Shaping a minibinder against ApaG

The starting design was a 74-residue minibinder with three helices followed by two strands, and modelling found no settled way for it to sit on its target, the protein ApaG from Bacteroidota. Nothing here was measured: every structure and every effect on binding was computed.

Target sequence: METLITNGIKISVQPFYVAEESAPIQQKYIHAYRIVIENKSHNTVQLLDRHWIIIESNGLQKEVKGQGVVGEQPILNPGEKFEYSSWCPLVTDFGKMYGSYTMLRVDDGSTFEVQVPEFLLHPPFKMN

Starting design: QEEESEEEAFARRMIRFFLEDPRYRRRFRRAAKHEGFDSIEEAIREAAENFRRNGEGLPLKDEDGDVIAVIQPY

A model of the two together, with the target as the first chain:
Amino acid sequence: METLITNGIKISVQPFYVAEESAPIQQKYIHAYRIVIENKSHNTVQLLDRHWIIIESNGLQKEVKGQGVVGEQPILNPGEKFEYSSWCPLVTDFGKMYGSYTMLRVDDGSTFEVQVPEFLLHPPFKMN
Amino acid sequence: QEEESEEEAFARRMIRFFLEDPRYRRRFRRAAKHEGFDSIEEAIREAAENFRRNGEGLPLKDEDGDVIAVIQPY
Repeated sequence: METLITNGIKISVQPFYVAEESAPIQQKYIHAYRIVIENKSHNTVQLLDRHWIIIESNGLQKEVKGQGVVGEQPILNPGEKFEYSSWCPLVTDFGKMYGSYTMLRVDDGSTFEVQVPEFLLHPPFKMN
Repeated sequence: QEEESEEEAFARRMIRFFLEDPRYRRRFRRAAKHEGFDSIEEAIREAAENFRRNGEGLPLKDEDGDVIAVIQPY
């Protein structure tokens, strides 16, 4: 599990390889990840957008930008948490993922970026 | 339900994969109960169906205000 705190917002990420949904012969490597977003600041914040960079071992790079997470733009009061799970399909057996959330500070209308720690995407036994 | 799509079936399997973690399962169950589901199985079915219909996760909030949601690519 990787963790970072940006401007009082704690992001924790736990990746998992999903062997049951993967098919390496068909270049299909399914990874799941769980994210916990915790507002450790004194301000109410709202998650507006997400921005991901995914890099694979063959040099493939993918950028994902989207509004919210899992169909929501969660509002977090001080001390509140939002937890969600998602997945990332790769075509190689090794990659990495990192990114950011754009947050709104509700009290003054300003925005700021929250960093998601980089995490690796690989099977539990290094590729044979 | 006689017509589970491939996307719905995948979503259901992914949700069950995450629920193998007892801590996650307990939080998911609490949120499902707070949202008015009769069982964790009902919440799983609704979350998978929501993914099929909308391409999105189903956010569930518990009594402490903590939200848990499952299933969305990226």

Each step made one or two swaps in the working design, meaning the best binder up to that point.

Step 1. R13E+D66T reversed a charge in the binder's first helix and removed one from its second strand. With the binder unplaced, neither old residue had known partners. When the pair was introduced, predicted binding declined. The variant had no reliable placement either, so contacts could not explain the decline.

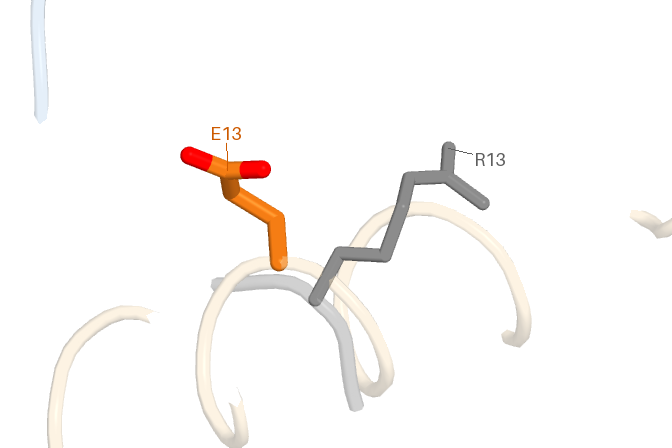
R13E, with the old binder laid onto the new pose and no target residue near enough to draw; close-ups show old side chains gray, new ones orange and target residues blue. Dashes in these pictures mark polar contacts in a single prediction; the text follows the consensus of the predictions, so the two can differ.

Step 2. M14I+Y74V put beta-branched side chains in the first helix and at the binder's last position, where Met14 and Tyr74 had no assignable contacts. Predicted affinity was diminished versus the working design. The binding mode stayed uncertain, and neither swap could be singled out.

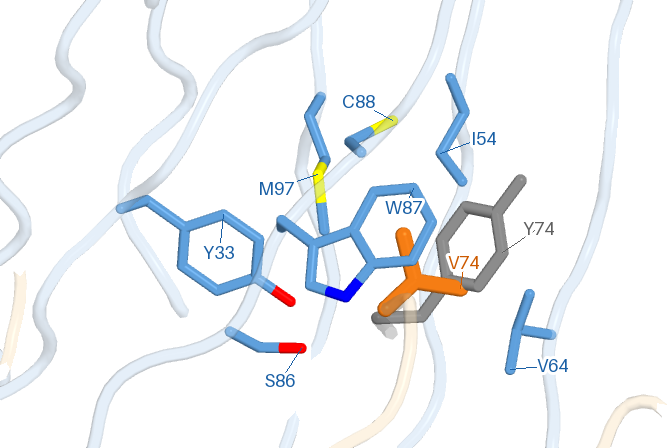
Y74V with target residues including Tyr33, Ile54, Val64 and Trp87.

Step 3. F18M+R27P replaced Phe18 in the binder's first helix and Arg27 in its second, both without defined partners. All told, the variant was predicted to bind more weakly. It too remained unplaced. Proline lacks a backbone NH and may have disturbed the helix, though the lost aromatic ring could also have mattered.

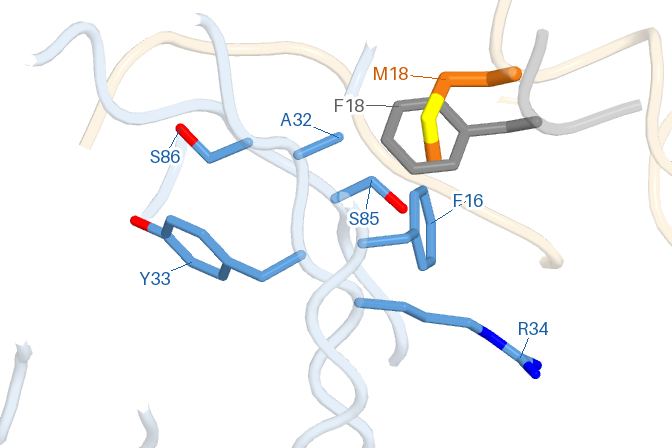
F18M with target residues including Phe16, Ala32, Arg34 and Ser85.

Step 4. Q72W set a bulky indole in the binder's tail, where the surroundings of Gln72 were unresolved. With this swap, computed affinity fell. No dependable pose emerged, so a poor fit for the larger, less polar side chain was only a guess.

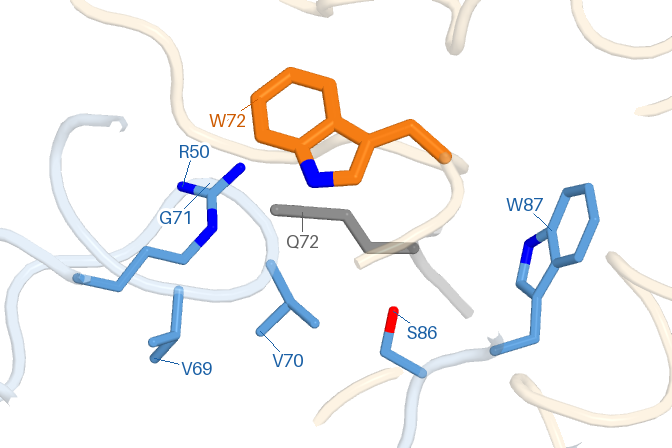
Q72W with target residues including Arg50, Val70, Ser86 and Trp87.

Step 5. R27N+Q72V took a positive charge from the binder's second helix and an amide from its tail, neither with established contacts. When the swaps were applied, the hold on the target was expected to weaken. Again there was no trustworthy interface in which to seek a cause.

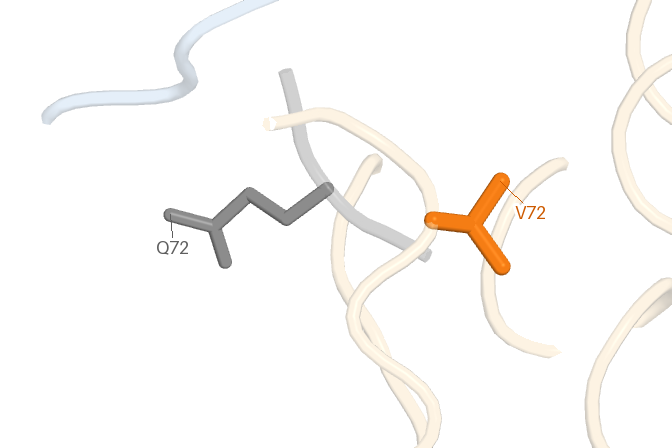
Q72V, with the old binder laid onto the new pose and no target residue near enough to draw.

Step 6. Y24L+Y74Q removed two binder tyrosines of unknown role, one in the second helix and one ending the chain. When both swaps entered the working design, modelled binding declined. The binder's position stayed in doubt, leaving the result unexplained.

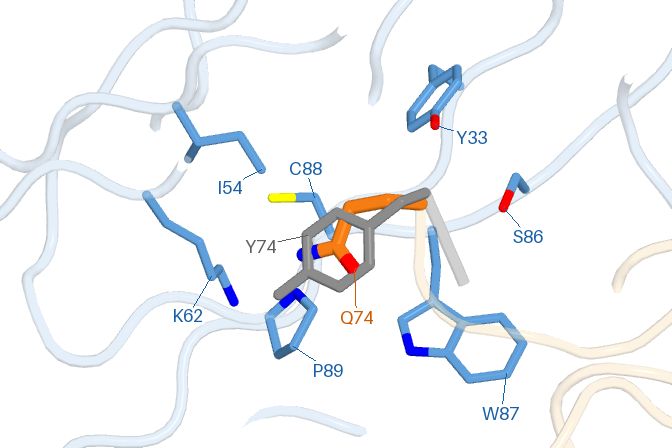
Y74Q with target residues including Ile54, Lys62, Trp87 and Pro89.

Step 7. F51S+I68V shrank Phe51 in the binder's third helix and Ile68 in its second strand, neither yet located against the target. Computed affinity was diminished, and the starting sequence remained the working design. No clear pose appeared; losing hydrophobic bulk may have loosened the binder's own fold.

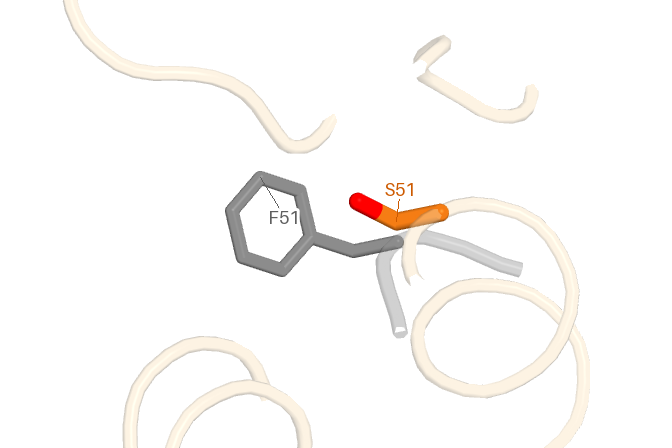
F51S, with the old binder laid onto the new pose and no target residue near enough to draw.

Step 8. E56Y+P73K changed two binder loop residues with no defined contacts, Glu56 after the third helix and Pro73 in the tail. All told, this variant was predicted to bind more strongly, and it became the working design. The binder now took a definite position, its second strand pairing with the target's backbone at Glu83 and Ser85. Its Tyr56 lay against the target's Val70 and Gly71, and its Lys73 against the target's Trp87 and Pro89. The ring plausibly suited that nonpolar loop, while removing proline may have freed the tail to follow the target's strand. The two contributions could not be separated.

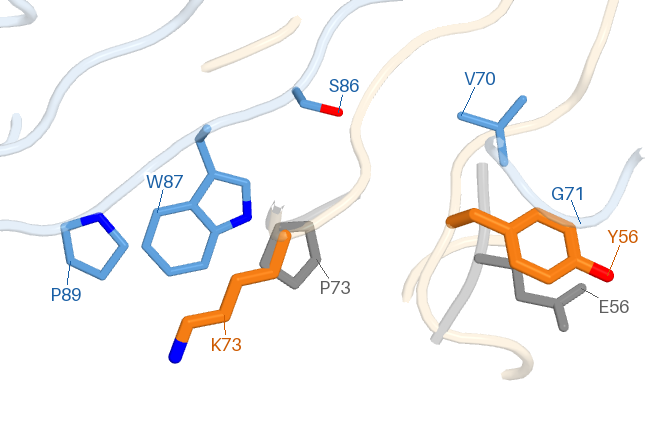
E56Y+P73K with target residues Val70, Gly71, Ser86, Trp87 and Pro89.

Step 9. Y56K+A69F replaced the ring covering the target's Val70 and Gly71 and enlarged binder Ala69, which touched target Val70 and made backbone hydrogen bonds to Glu83 and Ser85. With these swaps, predicted affinity fell. The binder lost its defined position. Phenylalanine may have crowded the paired strands, or lysine may have covered the loop poorly.

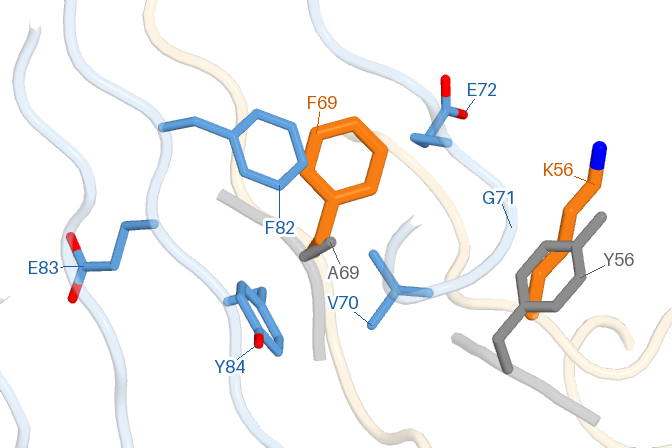
Y56K+A69F with target residues including Val70, Gly71, Phe82 and Tyr84.

Step 10. F18R+I71V altered binder Phe18, which rested on the target's Phe16, Ala32 and Ser85, and binder Ile71, whose backbone bonded to that serine. When the pair was applied, binding was expected to weaken sharply. The complex could no longer be modelled with confidence. An arginine on a partly nonpolar patch near the target's Arg34 was a likely liability, although the valine was not tested alone.

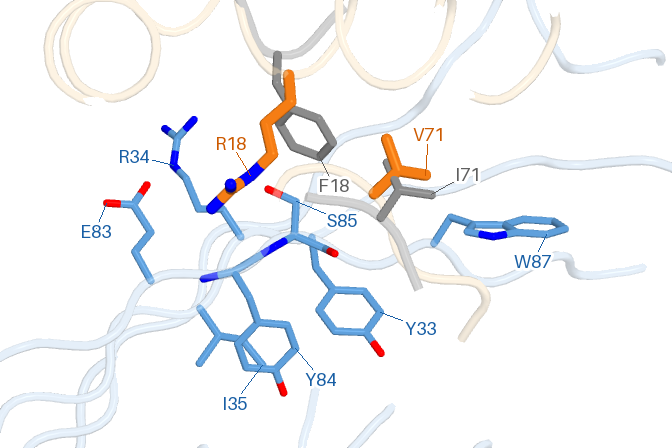
F18R+I71V laid onto the earlier design's pose, with target residues including Arg34, Glu83, Ser85 and Trp87.

Step 11. F18H alone exchanged the phenyl ring lying on the target's Phe16, Ala32 and Ser85 for an imidazole. When it was introduced, predicted binding improved greatly, and the swap was kept. Binder His18 still touched the target's Phe16 and Ser85, now leaned on Arg34, and hydrogen-bonded to Arg34 and Ser85. Elsewhere, binder Tyr24 lost contact with target Glu83. Histidine probably suited this partly polar site by combining a flat ring with hydrogen-bonding nitrogens, usually without a charge.

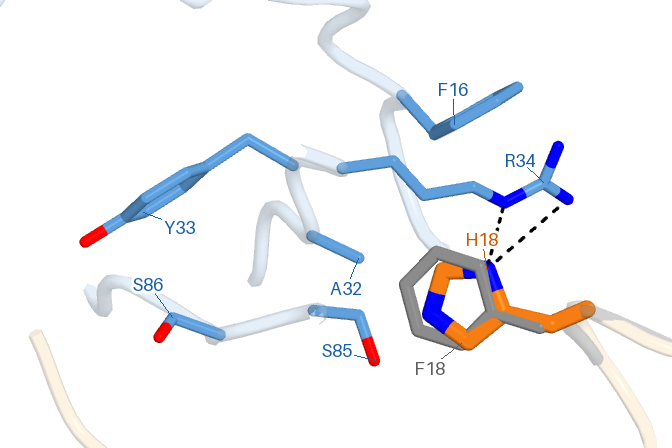
F18H with target residues including Phe16, Ala32, Arg34 and Ser85.

Step 12. Y56L+Q72S trimmed two binder residues. Tyr56 covered the target's Val70 and Gly71, while Gln72 touched target Val70, hydrogen-bonded to its backbone, and used its own backbone to bond with Ser85, Ser86 and Trp87. Modelled affinity was diminished versus the working design. Leucine kept the same neighbors. Serine still touched Val70 and bonded to Ser86 and Trp87, but the bonds to Val70 and Ser85 disappeared, as did the one from binder His18 to Ser85. Serine was perhaps too short to bridge the target's loop and strand, though the smaller leucine may also have contributed.

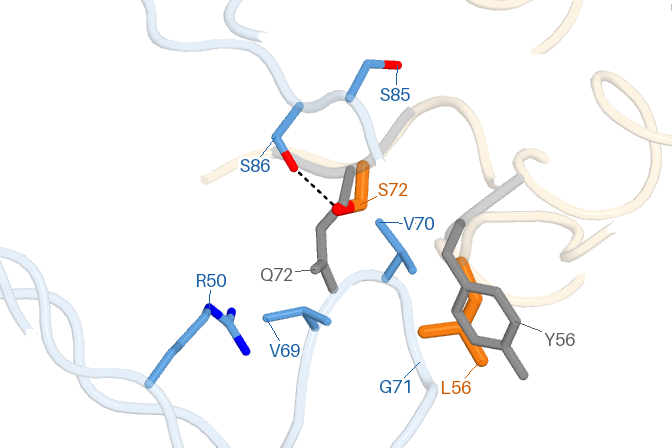
Y56L+Q72S with target residues including Arg50, Val70, Gly71 and Ser86.

Step 13. V67Y enlarged Val67 in the binder's second strand, which touched the target's Phe82 and paired with the backbone of Glu83. All told, the variant was predicted to bind about as well as before, and it was not adopted. Tyrosine made the same contacts, suggesting that its extra bulk found nothing new to hold.

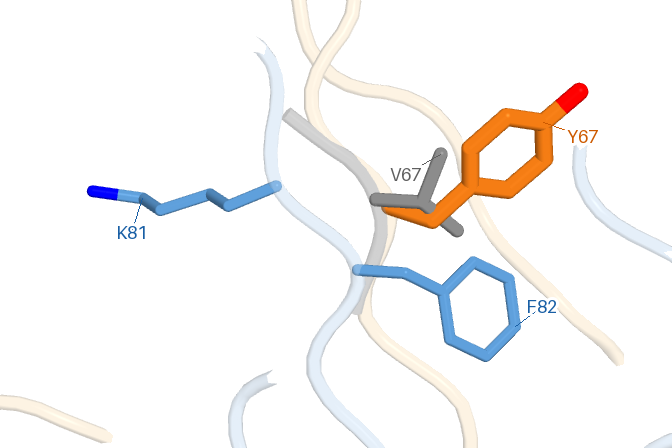
V67Y with target residues Lys81 and Phe82.

Step 14. D66E+V67W lengthened binder Asp66, which lay against target Lys81, and replaced the valine beside target Phe82. With these swaps, computed affinity rose substantially, and both were carried forward. Binder Glu66 only grazed Lys81, while Trp67 kept the valine's contacts and reached the target's Glu72. Further off, binder Phe17 met target Ala32, and target Glu83 gained a salt bridge from binder Arg23 and packing from Tyr24. Binder His18 lost its hydrogen bond to target Ser85. The indole's reach may have helped seat the whole binder, but its effect was not isolated from that of D66E.

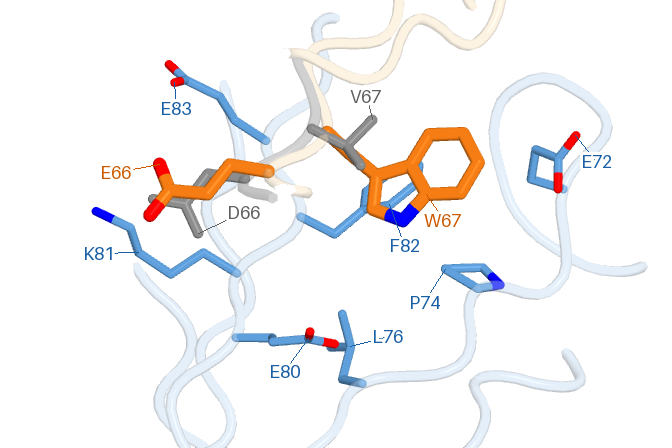
D66E+V67W with target residues including Glu72, Pro74, Lys81 and Phe82.

Step 15. Y24F+I71L changed binder Tyr24, which touched the target's Arg34 and Glu83 and hydrogen-bonded to Ser85, and binder Ile71, now against the target's Ser86 and Trp87. When the pair was applied, binding was expected to strengthen, and this became the working design. Both new residues kept their packing partners, the hydrogen bond to Ser85 vanished, and binder Glu66 gained one to the backbone of target Lys81. These small changes did not clearly explain the gain; a subtly better fit was one possibility.

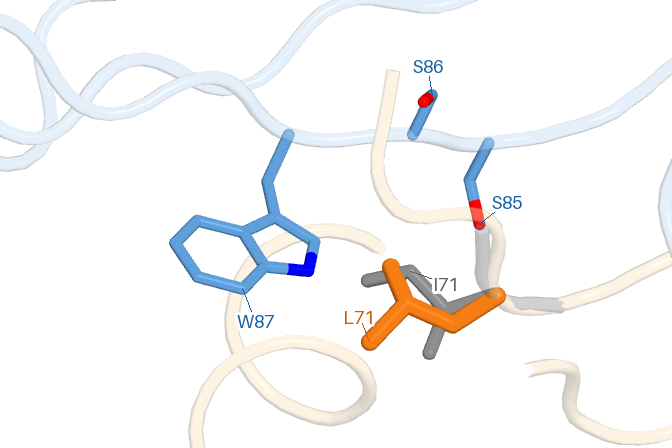
I71L with target residues Ser85, Ser86 and Trp87.

Step 16. W67Y+Q72S reduced binder Trp67, by now touching the target's Glu72, Pro74 and Phe82, and binder Gln72, nestled among the target's Arg50, Val70, Tyr84 and Ser86. When these swaps were introduced, predicted binding declined steeply. Backbone pairing survived, but tyrosine packed only against Phe82, and serine only against Val70, trading the side-chain bond to Val70 for one to Ser86. Binder Met14 and Phe17 left target Ala32, and binder Phe51 left target Trp87, although binder His18 regained its contact with target Phe16 and its bond to Ser85. Shorter reach toward the target's loop, at either position or both, was the likely cause.

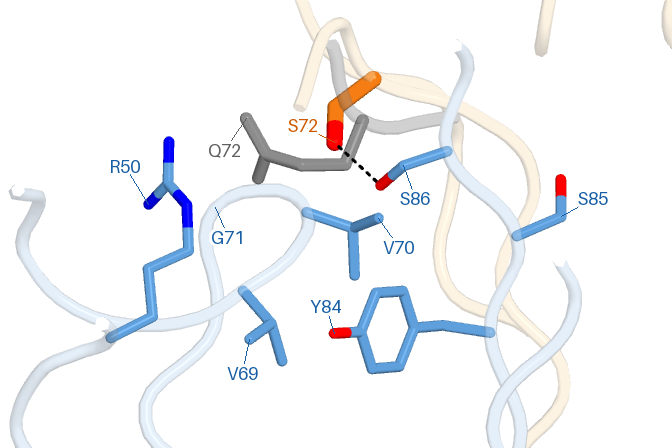
Q72S with target residues including Arg50, Val70, Tyr84 and Ser86.

Step 17. F51W+Y74Q changed binder Phe51, which touched target Trp87, and binder Tyr74, which lay against the target's Ile54, Lys62, Val64, Cys88 and Pro89 and hydrogen-bonded to Lys62. Predicted affinity was roughly retained, and the working design stayed as it was. Tryptophan still met Trp87. Glutamine kept Ile54, Val64 and the backbone bonds to the target's Arg50, Trp52, Ser86 and Trp87, but lost the other contacts, including a backbone bond to Tyr33. Binder Met14 also left target Ala32. The terminal backbone may have mattered more than its side chain, unless the two swaps offset each other.

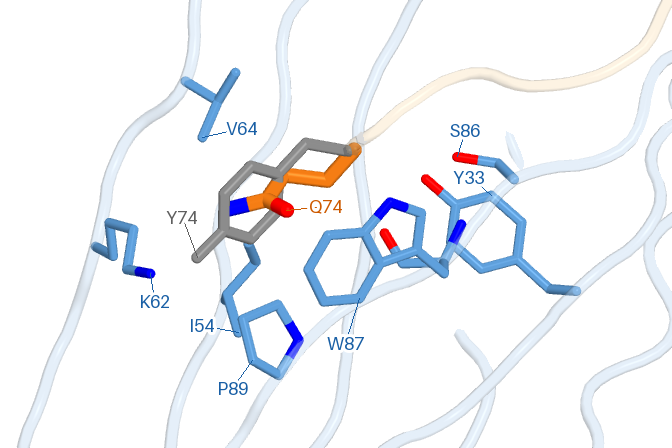
Y74Q with target residues including Ile54, Lys62, Val64 and Trp87.

The best design overall came from step 15 and carried F18H+Y24F+E56Y+D66E+V67W+I71L+P73K. It was predicted to bind far better than the start, with a confidently modelled interface.

Final design: QEEESEEEAFARRMIRFHLEDPRFRRRFRRAAKHEGFDSIEEAIREAAENFRRNGYGLPLKDEDGEWIAVLQKY

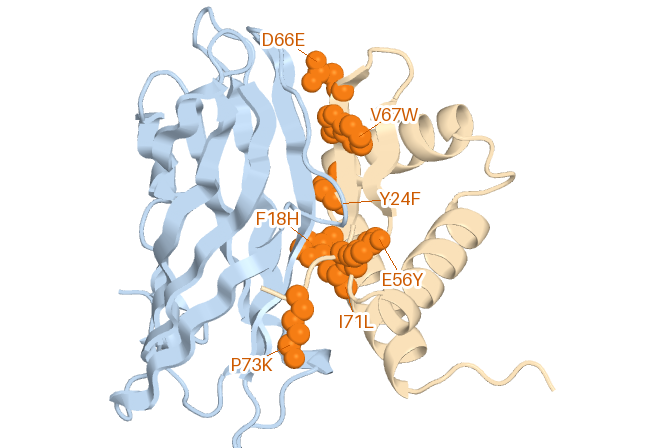
The whole final complex, with the target pale blue, the binder pale orange and side chains that differ from the start as orange spheres.

The predictions favored a binder whose strand and tail paired with the target's backbone at Glu83, Ser85 and Trp87, with side chains reaching across to the target's loop from Val70 to Pro74. On the binder, that meant a large indole at 67, a small alanine at 69, a long hydrogen-bonding glutamine at 72 and a tyrosine at 56. Binder Leu71 and Lys73 lay against target Trp87, and the last residue was anchored by backbone hydrogen bonds. Most of these preferences came from paired swaps and remained inferences.

The binder's helices supplied the rest. Its Phe10, Met14, Phe17 and Phe51 together covered the target's nonpolar Phe16, Val18, Ile30, Ala32 and Trp87, and its Phe24 rested on the target's Arg34 and Glu83. Salt bridges joined binder Arg13 to target Glu21, binder Asp21 to target Arg34, and binder Arg23 and Arg27 to target Glu83. The clearest single preference was for histidine at binder position 18, a compact ring able to hydrogen-bond with target Arg34. The predictions disfavored variants that put arginine there, combined bulk at 69 with lysine at 56, or shortened Gln72 to serine, each tested only as part of a pair.